Client: The target is a helix-turn-helix transcriptional regulator from Pseudoalteromonas: MNINKDLLGIISTSKGAASIVKRKLDKKGINSSIAAHKIGVNPSTLSRFFNGSDLSISLAAKLSHHFGFDVETLFNLEAQKKAHAAKKLNID

The starting nanobody, numbered sequentially, is: QVQLQESGGGLVQAGGSLRLSCTYSGQTFLILASGWFRQAPGKERETVATIVLDDGRTQYADAVKGRFTISRDNAKDTVYLEMNSLKPEDTAVYYCASLSLGGYGRRELNWGQGTQVTVSS

Structure prediction before any mutation:
């Protein structure tokens, strides 16, 4: 039975941790300005993260502390983002 | 956790159309990808279409390309399958599935209960 294989074959996310964080905040009704204030970062820092900047150790810790994200999950998603980007590179 | 509910199946004549819906509940922000699968009597379950939720990338089985469209509405926690130009060989139970994060970043596959699609000739 190979019913799981095709979903597992699209395992890399292109946007990493930012997509999960943004979706959770959206479900809670928390806009990015409110979120930045709550976790103690400049709004531009959080905005850049949502627009593709790498997740820093500091930002991961703050997201974990204030919103309950698991730090290992966040960095696993960042690794998937990098793997997706690497697989798209045309090196022929 | 994530639960899935399919709807929209039914009986339709060949050449007709149906729209299936799959609504998620629970911790839906954990879902990375979703898809539609089908199983006809006596056959193995097969992939129909998949979608990656963050960027919308899709894939289709050859048998349904040009006739079926998968789409998502993340605000409504819903994935759709628009089925056009239906043929009797499309008759099957259609299942929605999602690939989501579980504990410690582990991946979990969740299935709906299925919805019957019957295409009469």
């Amino acid at each position: 039975m190979n019913i799981n294989k095709d979903l597992l074959g699209i395992i890399s996310t292109s946007k990493g941790a930012a997509s999960i964080v943004k979706r959770k905040l959206d479900k809670k009704g928390i806009n990015s300005s409110i979120a930045a204030h709550k976790i103690g970062v400049n709004p531009s820092t959080l905005s850049r993260f949502f627009n593709g900047s790498d997740l820093s150790i500091s930002l991961a810790a703050k997201l974990s502390h204030h919103f309950g994200f698991d730090v290992e999950t966040l960095f696993n998603l960042e690794a998937q983002k990098k793997a997706h980007a690497a697989k798209k590179l045309n090196i022929d | 956790q994530v639960q899935l509910q399919e709807s929209g199946g039914g009986l339709v004549q060949a050449g007709g159309s149906l729209r299936l819906s799959c609504t998620y509940s629970g911790q839906t922000f954990l879902i990375l990808a979703s898809g539609w699968f089908r199983q006809a009597p006596g056959k193995e379950r097969e992939t129909v279409a998949t979608i990656v939720l963050d960027d919308g990338r899709t894939q289709y089985a050859d048998a349904v390309k040009g006739r079926f469209t998968i789409s998502r509405d993340n605000a409504k926690d819903t994935v759709y399958l628009e089925m056009n130009s239906l043929k009797p060989e499309d008759t099957a139970v259609y299942y929605c599935a999602s690939l989501s994060l579980g504990g410690y970043g582990r991946r979990e596959l969740n299935w709906g209960q299925g919805t019957q699609v019957t295409v009469s000739s």

Consultant: All structures and binding changes here are computed predictions, not laboratory measurements.

Client: In the binder, Ile51 in CDR2 has no steady contact, and Tyr104 in CDR3 grazes target Asp70 and Thr73. Does Ile51Phe with Tyr104Ala improve binding, or is it a liability?

Consultant: It's a large predicted liability. The mutant has no reliable placement, and the contacts don't explain why.

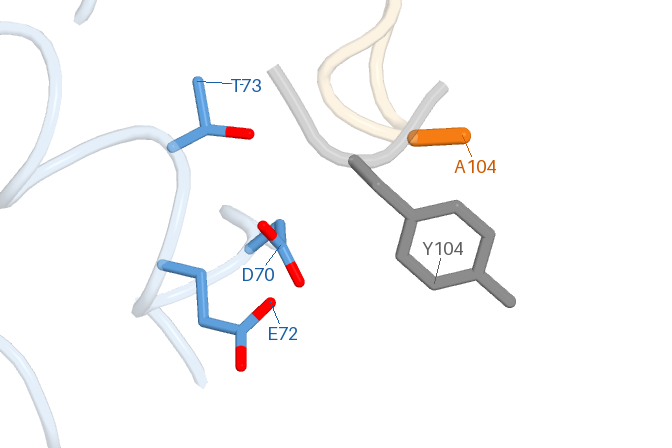
Tyr104Ala, overlaid on the parent pose near target Asp70, Glu72 and Thr73, with old side chain gray, new orange and target residues blue. Dashes in these pictures mark polar contacts in a single prediction; the text follows the consensus of the predictions, so the two can differ.

Client: Binder Gly35 in CDR1 and Val52 in CDR2 lack steady contacts, while Leu53 brushes target Arg23. Would Gly35Lys, Val52Met and Leu53Tyr leave binding unaffected?

Consultant: No, predicted binding drops sharply, leaving the pose uncertain. Three larger side chains may crowd the loops.

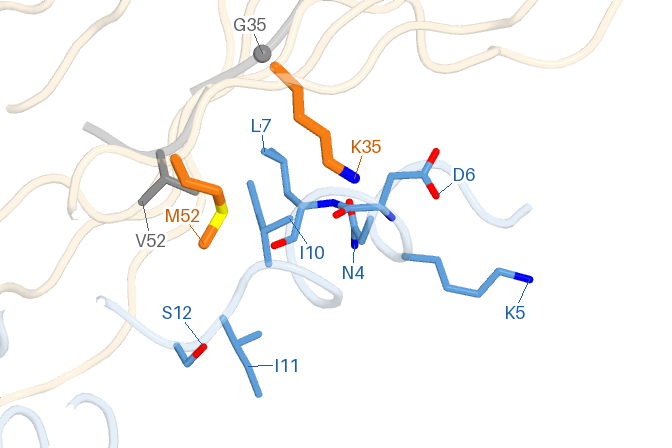
Val52Met and Gly35Lys, overlaid on the parent pose near target Leu7, Ile10 and Ser12.

Client: Binder Phe29 rests against target Ile20, Arg23 and Lys24; Arg107 hydrogen-bonds to target Gln80 and the Ile11 backbone. Which binds more tightly, the Phe29Gln, Arg107Tyr mutant or the parent sequence?

Consultant: The parent sequence, by prediction. The mutant's pose is unresolved. Losing ring packing or arginine's hydrogen bonds could be responsible.

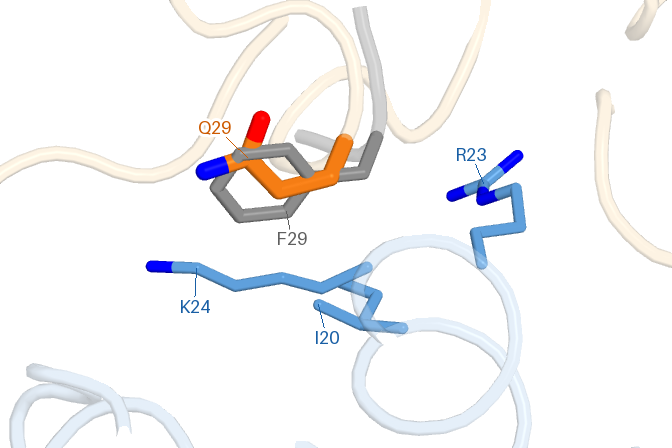
Phe29Gln beside target Ile20, Arg23 and Lys24.

Client: Binder Asp54 hydrogen-bonds with target Ser14 and Lys15, including their backbone. Does Asp54Leu, with Ile51Met at that noncontacting position, help or hurt?

Consultant: It hurts badly in the model, and no dependable pose emerges. Leucine's side chain cannot accept hydrogen bonds, a plausible cause, though Ile51Met may contribute.

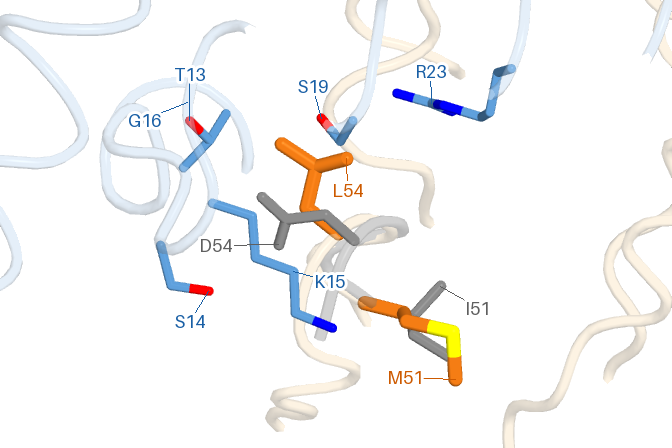
Asp54Leu and Ile51Met, overlaid on the parent pose near target Thr13, Ser14 and Lys15.

Client: Neither binder Ala33 nor Val52 steadily touches the target. Would Ala33Tyr with Val52Ile leave binding as it is?

Consultant: No, binding is predicted to fall, with placement unclear. The old contacts offer no explanation.

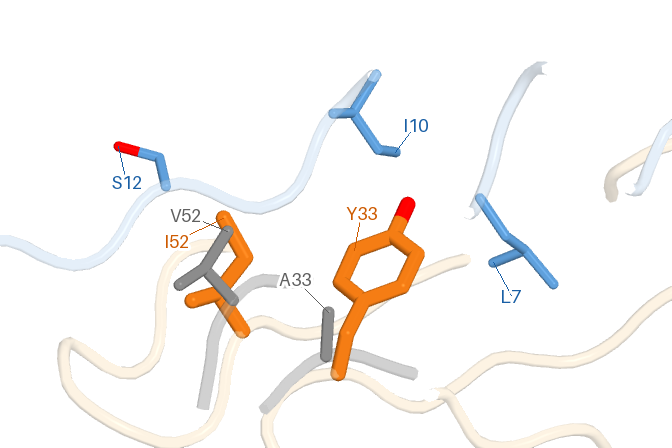
Ala33Tyr and Val52Ile near target Leu7, Ile10 and Ser12.

Client: Binder Leu30 has no lasting contact, while Arg107 bonds to target Ile11 and Gln80. How does Leu30Phe with Arg107Ile compare with the parent sequence?

Consultant: The parent sequence is expected to bind more tightly, and the mutant finds no convincing pose. Isoleucine forfeits the side-chain hydrogen bonds, but the added ring could also be responsible.

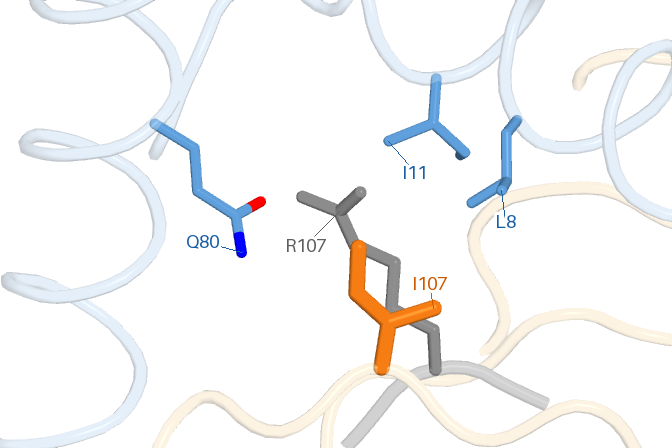
Arg107Ile near target Leu8, Ile11 and Gln80.

Client: Take binder Leu30 again, without steady contact, and Tyr104, skimming target Asp70 and Thr73. Is Leu30Val with Tyr104Gly an improvement or a liability?

Consultant: A predicted improvement, making this the parent sequence. Val30 nestles against target Ile20, Thr73 and Leu77, and the Gly104 backbone hydrogen-bonds to target Glu72. Binder Val52 and Asn74 gain contacts with target Thr13 and Arg23 respectively, while binder Phe29 and Ile31 lose some. Smaller residues may let the loops reseat.

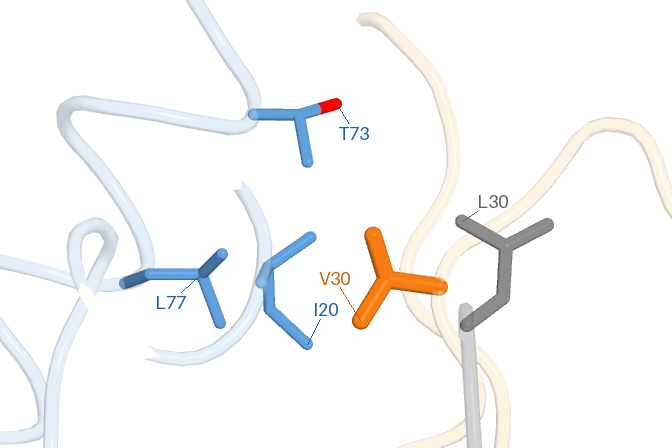
Leu30Val beside target Ile20, Thr73 and Leu77.

Client: Binder Ala33 now touches target Ile11, Leu53 has no steady partner, and Arg107 bonds to that Ile11's backbone. Would Ala33Arg, Leu53Ile and Arg107Tyr leave binding unaffected?

Consultant: No, predicted binding rises, and all three carry forward. Arg33 keeps the contact with target Ile11, Ile53 grazes target Arg23, and Tyr107 brushes target Asn76 and Gln80. The binder's Gly104 backbone gains a bond to target Asp70. Arg107Tyr appeared in an earlier losing mutant, so its effect may depend on its companions.

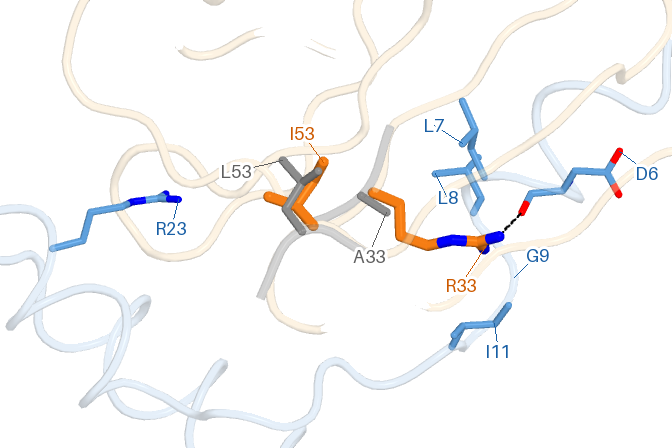
Ala33Arg and Leu53Ile near target Leu8, Ile11 and Arg23.

Client: Binder Arg33 lies against target Ile11, and Thr50 just reaches target Leu7. Which binds better, Arg33Glu with Thr50Met or the parent sequence?

Consultant: The parent sequence, by a wide predicted margin. The mutant has no trustworthy pose. Glutamate may suit this loop poorly, with its exposed backbone carbonyls and nearby target Asp6, or methionine may crowd it.

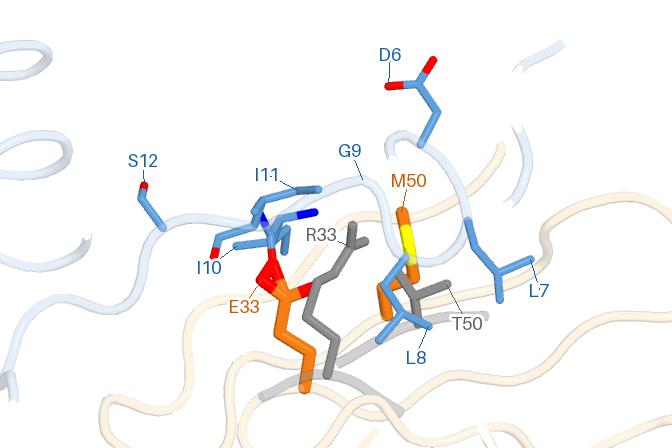
Arg33Glu and Thr50Met near target Asp6, Leu7 and Ile11.

Client: Binder Val52 contacts target Thr13, Gly103 skims target Asp70, and Tyr107 skims target Asn76 and Gln80. Do Val52Ser, Gly103His and Tyr107Trp help or hurt?

Consultant: Together they're a major predicted liability, with no settled pose. Lost valine packing or bulkier CDR3 rings might explain it.

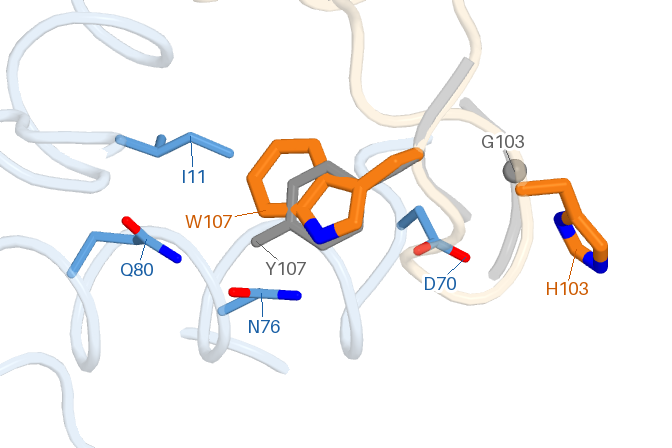
Tyr107Trp and Gly103His near target Asp70, Asn76 and Gln80.

Client: Binder Asp54 bonds to the target backbone at Ser14 and Lys15, and Arg57 to that at Ser12. Would Asp54Asn with Arg57Thr be neutral?

Consultant: No, computed binding falls steeply and the pose is undefined. Asparagine keeps the shape but loses a charge suited to backbone NH groups, while threonine probably lacks arginine's reach.

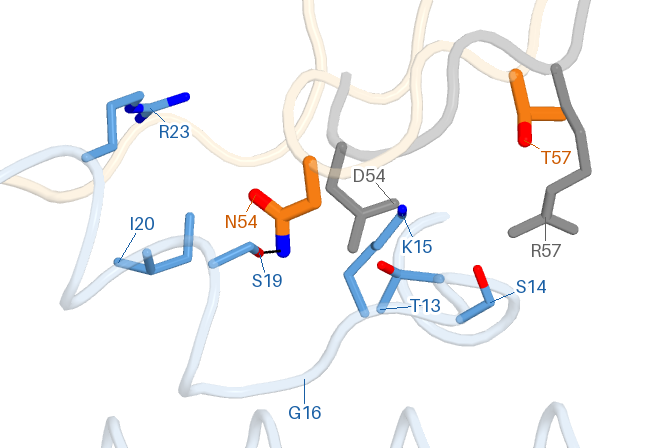
Asp54Asn and Arg57Thr near target Thr13, Ser14 and Lys15.

Client: Binder Arg33 touches target Ile11, Asp54 holds target Ser14 and Lys15, and Leu109 meets target Leu7. How do Arg33Lys, Asp54His and Leu109Glu compare with the parent sequence?

Consultant: The parent sequence is predicted to bind far better; the mutant cannot be placed reliably. Losing aspartate is again a suspect, as is putting charge against a target leucine.

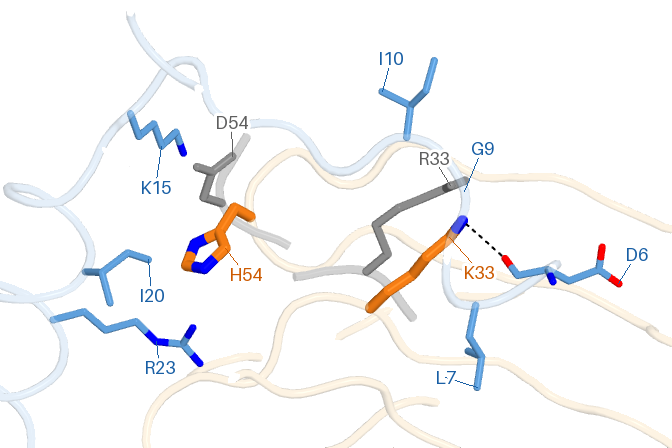
Arg33Lys and Asp54His near target Leu7, Ile10 and Lys15.

Client: In CDR3, Gly103 grazes target Asp70 and Glu108 has no steady contact. Does Gly103Arg with Glu108Ser improve binding, or is it a liability?

Consultant: It improves predicted binding and becomes the parent sequence. Arg103 still only grazes target Asp70, and Ser108 has no stable partner, so contacts don't explain the gain. A more positive loop may suit the target's acidic Asp70 and Glu72.

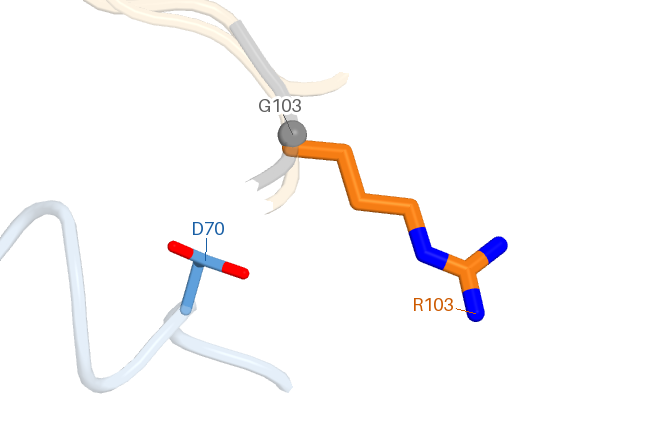
Gly103Arg near target Asp70.

Client: Binder Arg57 hydrogen-bonds to target Ser12 and His84, and the Gly104 backbone to target Asp70. Would Arg57His with Gly104His leave binding unchanged?

Consultant: No, a large drop is predicted, without a credible pose. Histidine may be too short at 57 or too bulky at 104.

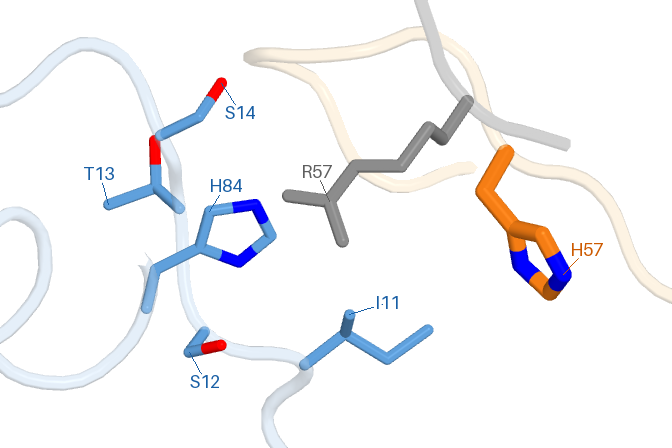
Arg57His near target Ser12 and His84.

Client: Binder Arg33 touches target Ile11 and bonds to the Leu8 backbone, Val52 meets target Thr13, and Asp55 bonds to target Ser14. Which binds more tightly, the Arg33Met, Val52Gln, Asp55Thr mutant or the parent sequence?

Consultant: The parent sequence, by far, in the predictions. The mutant's placement is uncertain, perhaps because three contacts along one target loop are disturbed together.

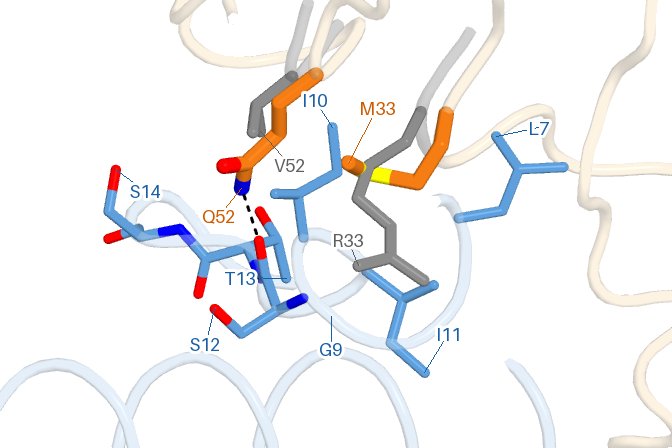
Arg33Met and Val52Gln near target Gly9, Ile11 and Thr13.

Client: Binder Phe29 bonds through its backbone to target Lys24, Ile31 lacks steady contact, and Leu99 touches target Leu8. Are Phe29Tyr, Ile31Val and Leu99Ile an improvement or a liability?

Consultant: A predicted improvement, and they are kept. Tyr29 retains the backbone bond, Val31 remains without steady contact, and Ile99 meets both target Leu8 and Gly9. Isoleucine may fit that loop more snugly, though no change is tested alone.

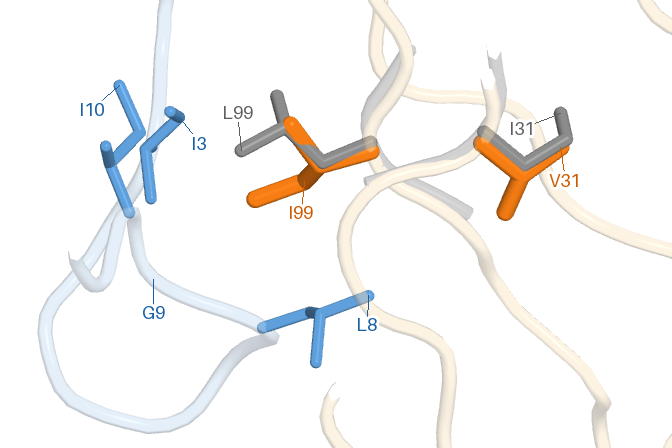
Leu99Ile and Ile31Val with target Leu8, Gly9 and Ile10.

Client: Which design is best overall?

Consultant: That last mutant, predicted to bind far better than the starting design, with a confidently modelled interface: QVQLQESGGGLVQAGGSLRLSCTYSGQTYVVLRSGWFRQAPGKERETVATIVIDDGRTQYADAVKGRFTISRDNAKDTVYLEMNSLKPEDTAVYYCASISLGRGGRYSLNWGQGTQVTVSS

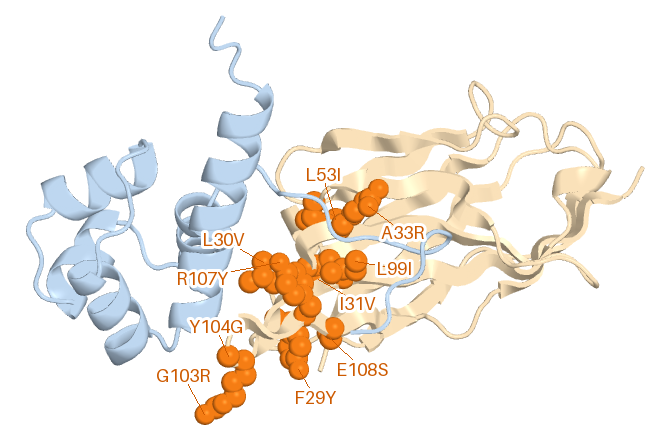
The final complex, target pale blue and binder pale orange, with side chains differing from the start as orange spheres.

Client: What does this target want from a binder?

Consultant: The predictions favor a polar grip on the target loop from Ser12 to Lys15, using binder Asp54, Asp55 and Arg57, with nonpolar Leu32 and Val52 against target Thr13. Target Leu8 takes packing from binder Phe37, Thr50 and Ile99, alongside Arg33, which also bonds to the target's Gly9 backbone.

On the target helices, they favor aliphatic binder residues: Val30 against Ile20 and Thr73, and Leu101 against Thr73, Asn76 and Leu77. Binder Asp77 forms a salt bridge with target Lys27, and Tyr107 hydrogen-bonds to target Gln80. Binder glycines 102, 104 and 105 offer backbone bonds to target Thr73 and Asp70.

The predictions argue against replacing binder Val52, Asp54, Arg57 or, once installed, Arg33, and against bulk at 104. Because changes always come in groups, these are patterns rather than isolated effects.